# Designing a nanobody against the toxin RelE

The target is the bacterial addiction module toxin RelE.

Target sequence: MYSVLYTREAKESIGRLSLKKKRQIKAAVERIACNPAIGKYLTGDLKGLLSYRSGDYRIIYRIYHKEITVIIVTVAHRKDVYK

Starting nanobody, numbered sequentially along the chain: QVQLQESGGGLVQAGGSLRLSCAASGTTLRIRFMGWYRQAPGKEREFVATIFEDGETLYADSVKGRFTISRDNAKNTVYLQMNSLKPEDTAVYYCAVAVFRDDDWFATPAYWGQGTQVTVSS

A model of the two together, with the target as the first chain:
């Protein structure tokens, strides 16, 4: 399994969540740690990052294959679709 | 601090079976999940299977239906039953465990074994 590290932004975003949502995000992070390839590669300004959906949230992360490490960059609520 | 010892590798003909074992020692920490990975020459290490503390399992698509992961919590040991082996299963198989840390619930550090060779001949 990959080691998991969190940015300050990710820790703060997770810390604002209810206990139920924190448990949901932790379970999703464990899935990513087991197999980081389950996320979708992002494009554009976020190229090199992956996104994994957990309910109403996206987990944005980076894989460092040489170090066998995943860095959780942020956890964000899915944005509303603009008009 | 955590020591992992894999065993059960070897040479087998295609269609055969092997059972890998991995014993974890040197920790009183709660083992969160245990799993198997493999690496063929010139390729990146890839996920094979994991088993969680509650017994839930995950498998790579390439091994589903052929491989079975199981766990003996009393012995801190994980097993991989490999059936219907194919030449493309040839790799070094690594055991990995993740432990629970009370002082940082964000981190789940992982430990790795030294690997055991599995060779499947045609």
């Amino acid at each position: 399994m990959y080691s998991v590290l969190y940015t300050r932004e990710a820790k703060e975003s997770i810390g604002r969540l209810s206990l139920k949502k924190k448990r949901q995000i932790k379970a999703a992070v464990e899935r990513i740690a087991c197999n980081p390839a389950i996320g979708k590669y992002l494009t554009g300004d976020l190229k090199g990052l992956l996104s994994y959906r957990s309910g109403d949230y996206r987990i944005i992360y980076r894989i460092y294959h040489k170090e066998i490490t995943v860095i959780i960059v942020t956890v964000a609520h899915r944005k509303d679709v603009y008009k | 601090q955590v020591q992992l010892q894999e065993s059960g590798g070897g040479l087998v003909q295609a269609g055969g079976s092997l059972r890998l074992s991995c014993a974890a020692s040197g920790t009183t920490l709660r083992i969160r999940f245990m799993g198997w990975y493999r690496q063929a020459p010139g390729k990146e290490r890839e996920f094979v299977a994991t088993i969680f503390e509650d017994g839930e399992t995950l498998y790579a698509d390439s091994v589903k239906g052929r491989f079975t992961i199981s766990r003996d919590n009393a012995k801190n040991t994980v097993y991989l039953q490999m059936n219907s082996l194919k030449p493309e299963d040839t790799a070094v198989y690594y055991c990995a465990v993740a432990v629970f840390r009370d002082d940082d619930w964000f981190a789940t550090p992982a430990y790795w074994g030294q690997g055991t060779q599995v060779t499947v001949s045609s």

All structures and binding changes described here are computed predictions, not measurements.

## Trial 1: E56Q

In terms of predicted binding, E56Q is an improvement over the starting design. The binder's E56, in CDR2, forms a salt bridge with R31 on a target helix. Glutamine has a similar shape but no charge, and it makes no lasting contact with the target.

The contacts do not explain the gain. One possibility is that the bridge is worth little, since an exposed ion pair competes with water. The E56Q design becomes the template, the best design so far, on which the next mutation is made.

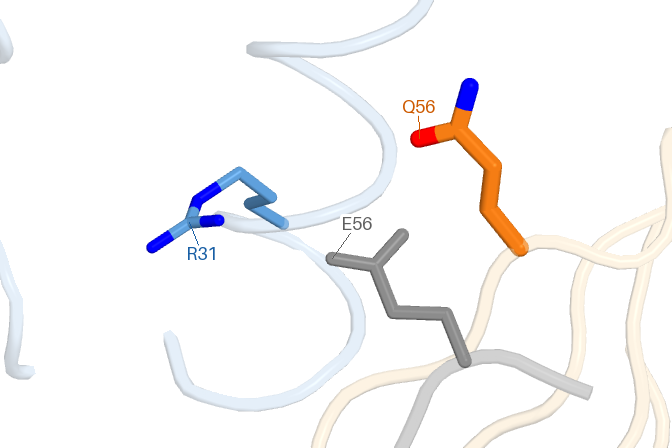
E56Q beside the target's R31, with the old side chain in gray, the new one in orange and target residues in blue. Here and below, any dashes link polar atoms that lie close in one sampled model; the description keeps to bonds found in a majority of the models.

## Trial 2: F100Y and P109I

At first look, the CDR3 pair F100Y and P109I seems to help predicted binding. The binder's F100 has no stable target contact, whereas tyrosine, with its added hydroxyl, just reaches the target's K26. At position 109, proline and isoleucine both only graze the target's S3.

Elsewhere, the binder's R32 gains a salt bridge with the target's E30, and its T108 stops packing against the target's V4. Because the mutations arrive together, neither can take the credit alone. Both enter the template.

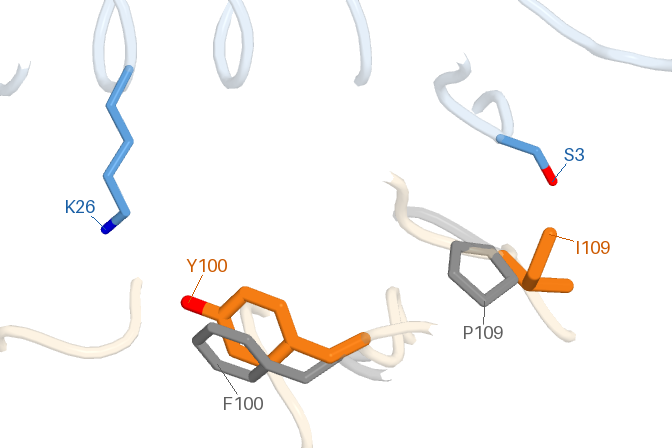
F100Y and P109I with the target's S3 and K26.

## Trial 3: F52R

Here the binder carries F52R and is predicted to bind far less well than the template. The ring of F52, in CDR2, lies against E30 and C34 on the target helix. Arginine trades that packing for a salt bridge with E30.

The binder's A98, W105 and F106 pick up contacts, while its F33 loses the target's A33. The likely lesson is that covering this patch with a nonpolar ring is worth more than pairing with its charge, especially as the binder's R32 already engages E30. F52 stays.

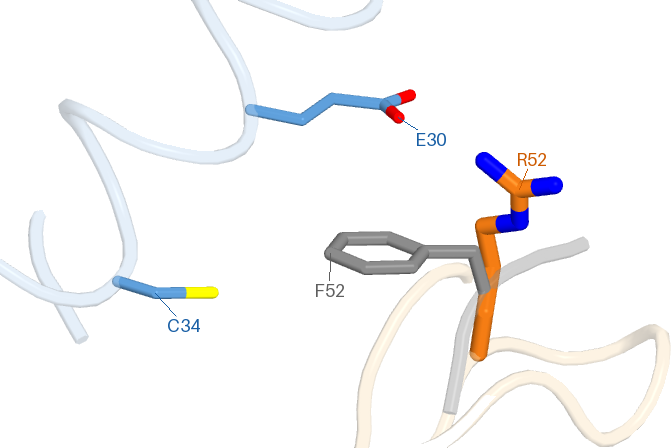
F52R with the target's E30 and C34.

## Trial 4: L58Y

For predicted binding, L58Y is a large step backward from the template. The binder's L58, in CDR2, packs against the target's R31. Tyrosine does so too, and the binder's W105 gains a contact with the target's K22.

These contacts give no clear reason for the drop. The larger, stiffer ring may be hard to accommodate beside the helix. The template keeps leucine.

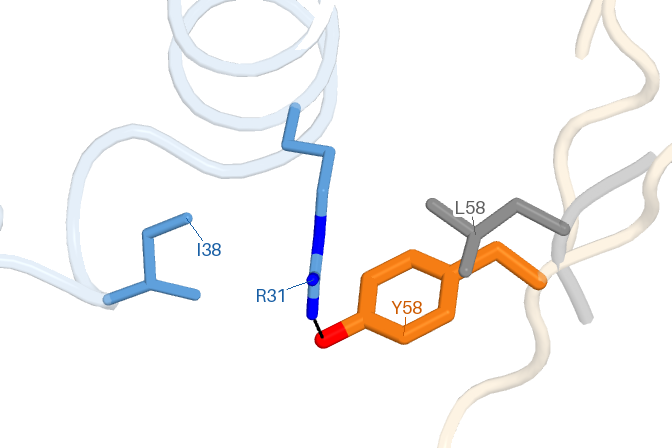
L58Y with the target's R31 and I38.

## Trial 5: F33H and T108K

Taken together, F33H and T108K appear to hurt predicted binding severely. In the template, F33 of CDR1 packs against the target's M1, E30, A33 and C34, while T108 of CDR3 forms a backbone-to-backbone hydrogen bond with V4 on a target strand.

The mutant cannot be placed on the target with confidence, so its contacts are unknown. Histidine makes a packing residue more polar, and lysine adds length and charge beside the strand. Either could be responsible, and neither is kept.

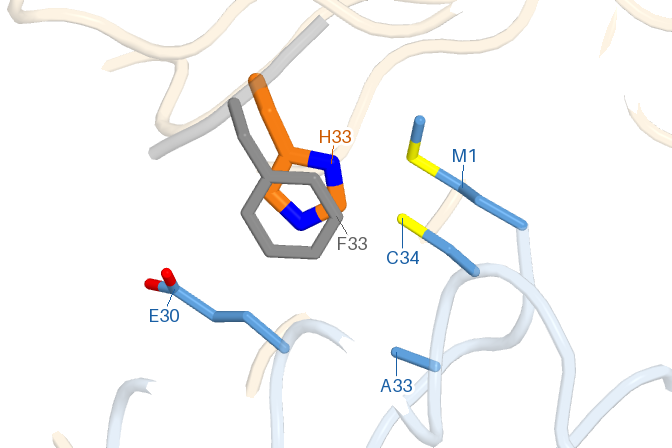
F33H with the target's M1, E30, A33 and C34.

## Trial 6: T50I

With T50I, the binder underperforms the template in modelled binding. T50, in CDR2, packs against the target's C34, and isoleucine keeps that contact without adding another.

Both side chains branch at the beta carbon, but isoleucine is larger and lacks a hydroxyl. The contacts leave the cause open, although a snug space around C34 would account for it. Threonine remains.

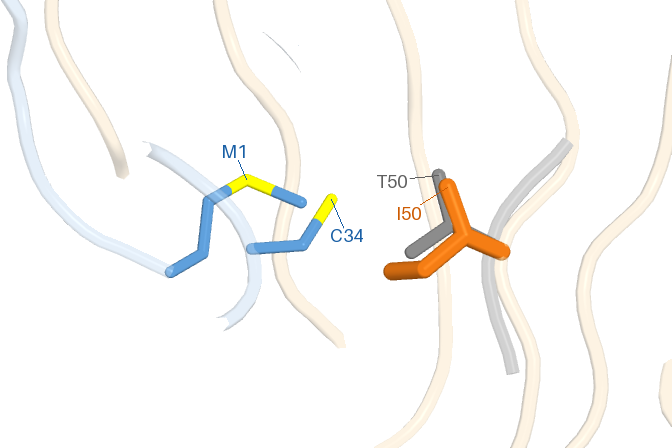
T50I with the target's M1 and C34.

## Trial 7: F33Y

In terms of expected binding, F33Y is a step backward. The binder's F33 touches the target's M1, E30, A33 and C34, but tyrosine retains only M1 and E30. In CDR3, W105 gains a contact with the target's K22.

The only chemical difference is a hydroxyl. Its bulk and need for a hydrogen-bond partner probably fit poorly against the small, largely nonpolar A33 and C34. The template is unchanged.

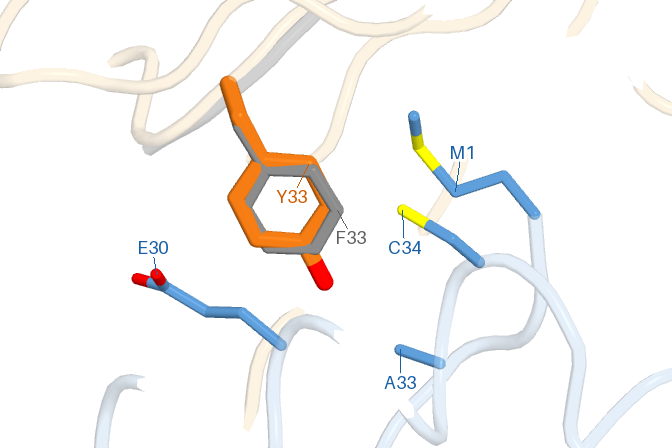
F33Y with the target's M1, E30, A33 and C34.

## Trial 8: T108L

A quick assessment of T108L: it seems to help binding in the model. The binder's T108 holds the target's V4 through a hydrogen bond between backbones. Leucine preserves that bond and adds packing against V4, plausibly because an aliphatic side chain suits a valine neighbor.

The binder also gains packing from F47 to the target's N35, from A98 to M1 and from Y100 to K26. Its D104 loses a salt bridge with the target's K11, but the balance appears to favor the added packing. T108L joins the template.

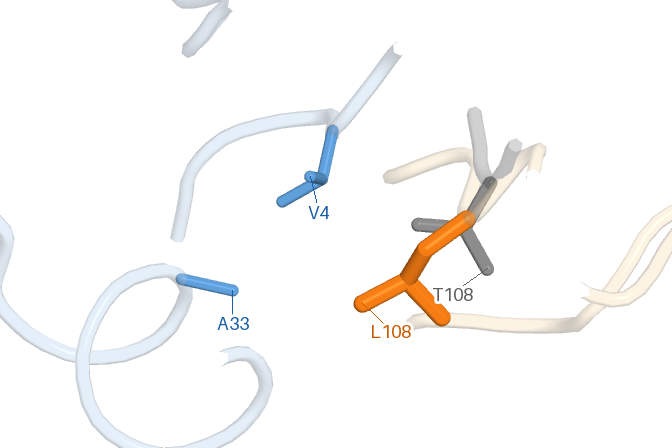
T108L with the target's V4 and A33.

## Trial 9: A96L

This binder carries A96L and falls far short of the template in predicted binding. A96, at the base of CDR3, packs against the target's M1. Leucine also touches M1, but the surrounding interface shifts.

The binder's A98 loses M1, and its L108 gives up both the backbone hydrogen bond and the packing with V4, touching M1 instead. Its F52 gains a contact with the target's R31. The inference is that leucine crowds the space around M1 and pushes CDR3 off the target strand. Alanine is retained.

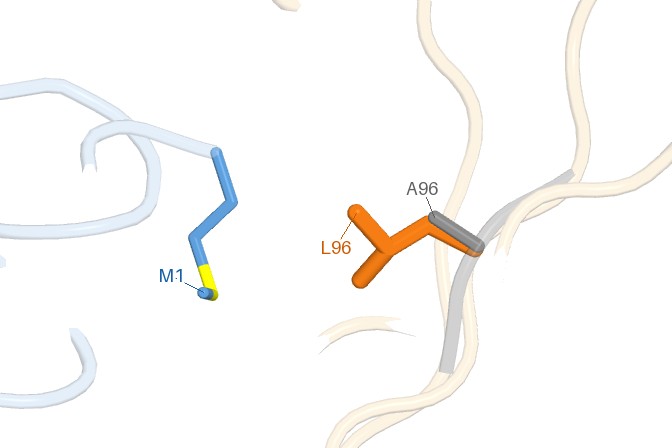
A96L beside the target's M1, with the old binder laid onto the new pose.

## Trial 10: F106T

As far as predicted binding goes, F106T is a setback. The binder's F106, in CDR3, spans Y6 on a target strand and K11 and I14 on a helix. Threonine reaches only K11, and the neighboring W105 loses its packing against the target's K26.

A short, polar side chain probably cannot cover the surface formed by a tyrosine ring, an isoleucine and the hydrocarbon stem of a lysine. F106 stays.

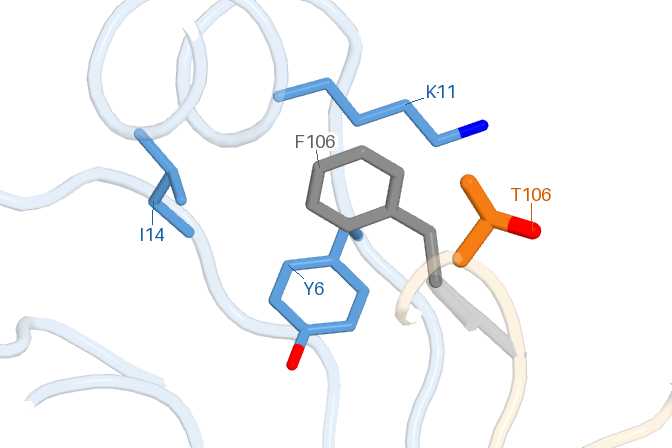
F106T with the target's Y6, K11 and I14.

## Trial 11: F106Y

On a first reading, F106Y seems neutral for predicted binding. Tyrosine packs against the target's Y6, K11 and I14, just as phenylalanine does.

Together with the threonine result, this suggests that the large ring is what matters. A hydroxyl is tolerated here, unlike at binder position 33, but brings no evident benefit. The template keeps phenylalanine.

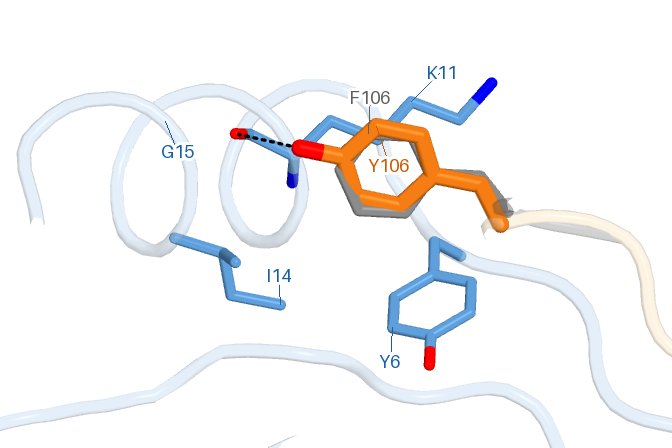
F106Y with the target's Y6, K11, I14 and G15.

## Trial 12: L108N

Carrying L108N, the binder is expected to bind less well than the template. Asparagine keeps leucine's backbone bond and packing with the target's V4, and adds a hydrogen bond to the backbone of the target's Y2.

However, the three packing contacts that F47, A98 and Y100 gained in trial 8 disappear. The binder's Y100 now hydrogen bonds to the target's K26, its R101 touches L5, and its R32 comes close to K26, a like charge. The new polar bonds apparently do not repay the lost packing and possible repulsion. Leucine remains.

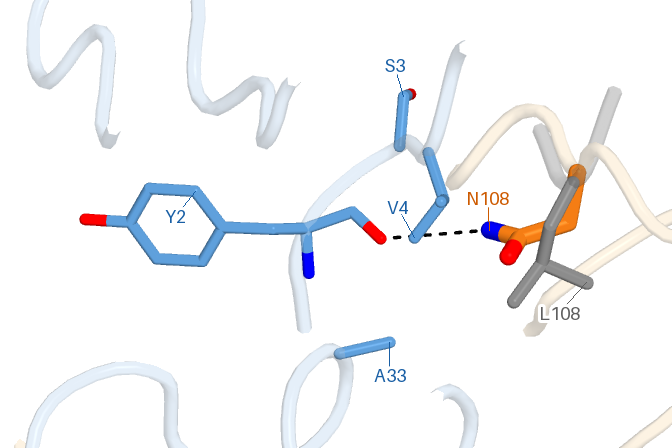
L108N with the target's Y2, S3, V4 and A33.

## Trial 13: F33I

In terms of computed binding, F33I is an improvement over the template. Isoleucine keeps phenylalanine's contacts with the target's M1, E30 and C34 and gives up A33. The binder's L58 now reaches the target's C34, and its A110 packs against Y2.

Tyrosine also lost A33, yet fared worse, so that contact alone does not decide the outcome. A smaller, fully nonpolar side chain may let the two surfaces settle closer. F33I is carried forward.

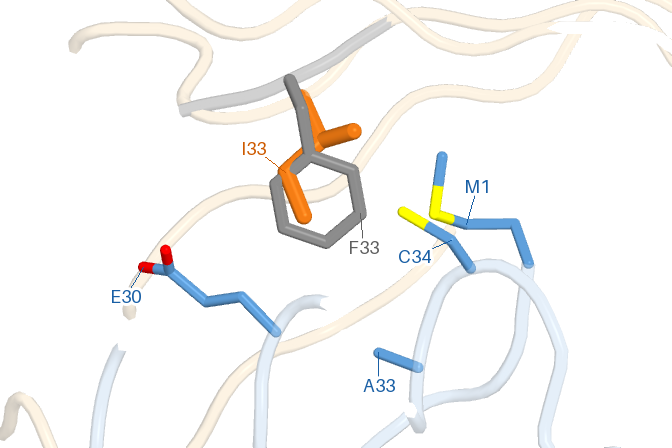
F33I with the target's M1, E30, A33 and C34.

## Trial 14: F106Y and I109R

A quick look at F106Y with I109R suggests no real change in predicted binding. This time the binder's Y106 packs only against the target's Y6, losing K11 and I14. Its I109 brushes the target's S3 and L5, and arginine brushes just S3.

Since F106Y was neutral alone on an earlier template, the simplest reading is that position 109 is peripheral and tolerates a charge, although offsetting effects are possible. Neither mutation is adopted.

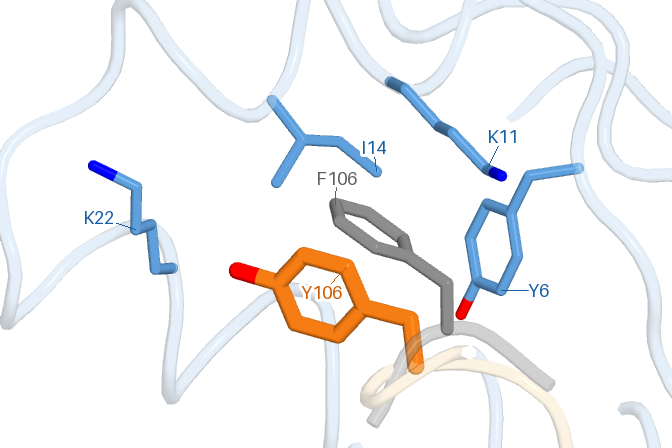
F106Y with the target's Y6, K11, I14 and K22.

## Trial 15: L58D

The binder with L58D roughly matches the template in modelled binding. L58 packs against the target's R31 and C34. Aspartate makes no persistent target contact and forms no salt bridge with R31, despite the opposite charge.

Leucine's packing therefore seems dispensable. Given the large loss with tyrosine, this position appears more sensitive to added bulk than to lost contact. The template keeps L58.

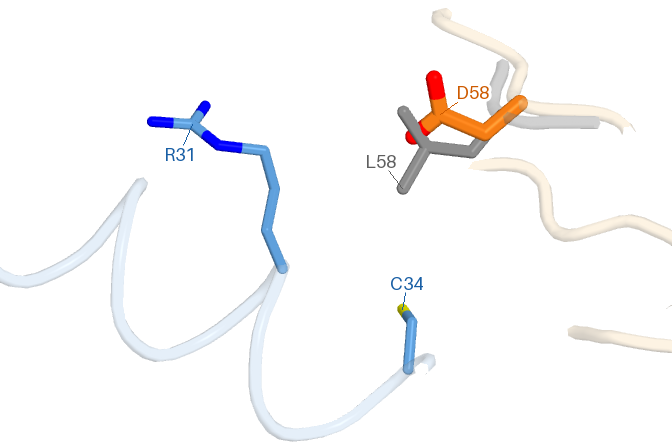
L58D with the target's R31 and C34.

## Trial 16: I33H

For expected binding, I33H is a large step backward. Histidine touches the same target residues as isoleucine: M1, E30 and C34. Nearby, however, the binder's F52 loses E30 and its L58 loses C34.

Burying the polar nitrogens of histidine is probably costly, and the neighboring packing suffers as well. Histidine could thus have contributed to the loss in trial 5, though that does not clear T108K. Isoleucine stays.

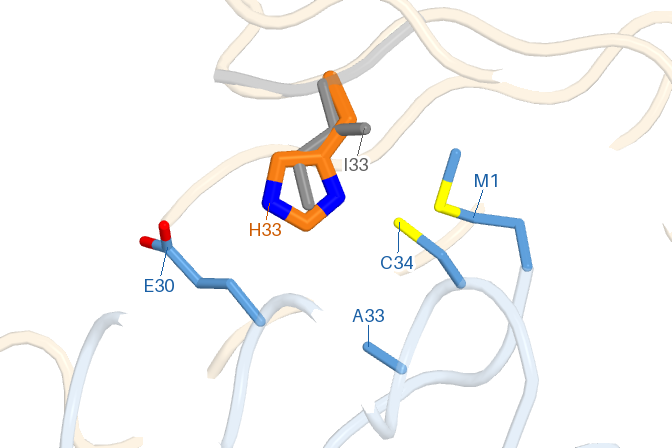
I33H with the target's M1, E30, A33 and C34.

## The resulting design

The best design is the template from trial 13, carrying F33I, E56Q, F100Y, T108L and P109I. It is predicted to bind far better than the starting nanobody, and its interface is modelled with confidence.

Final sequence: QVQLQESGGGLVQAGGSLRLSCAASGTTLRIRIMGWYRQAPGKEREFVATIFEDGQTLYADSVKGRFTISRDNAKNTVYLQMNSLKPEDTAVYYCAVAVYRDDDWFALIAYWGQGTQVTVSS

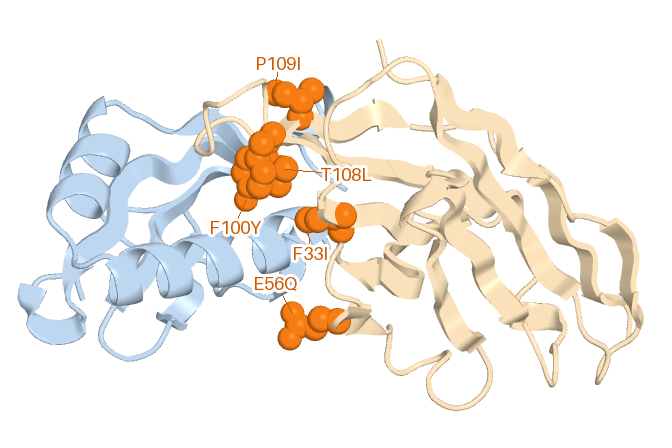
The final complex, with the target in pale blue, the binder in pale orange and the side chains that differ from the start as orange spheres.

## What RelE wants from a binder

The predictions favor close, mostly nonpolar packing around the target's M1 and C34. The binder's I33, Y37, A96, A98, A110 and W112 surround M1, while I33, F47, T50, F52 and L58 cover C34. Framework residues Y37 and W112 also hydrogen bond to the target backbone, though neither was varied. Position 33 does best with a compact hydrophobic residue, 52 with its aromatic ring, and 50 and 96 with their small side chains.

Along CDR3, the predictions favor leucine at 108, which packs against the target's V4 while keeping the backbone hydrogen bond, and an aromatic ring at 106 for the target's Y6, K11 and I14. The binder's Y100 and W105 rest against the target's K26, and Y100 and R32 make polar contacts with E30. Position 109 appears permissive, and 56 needs no negative charge.

The changes to avoid, according to the models, are added bulk at 50, 58 or 96, a polar ring at 33, a small polar residue at 106, and giving up packing for a salt bridge at 52 or an extra hydrogen bond at 108.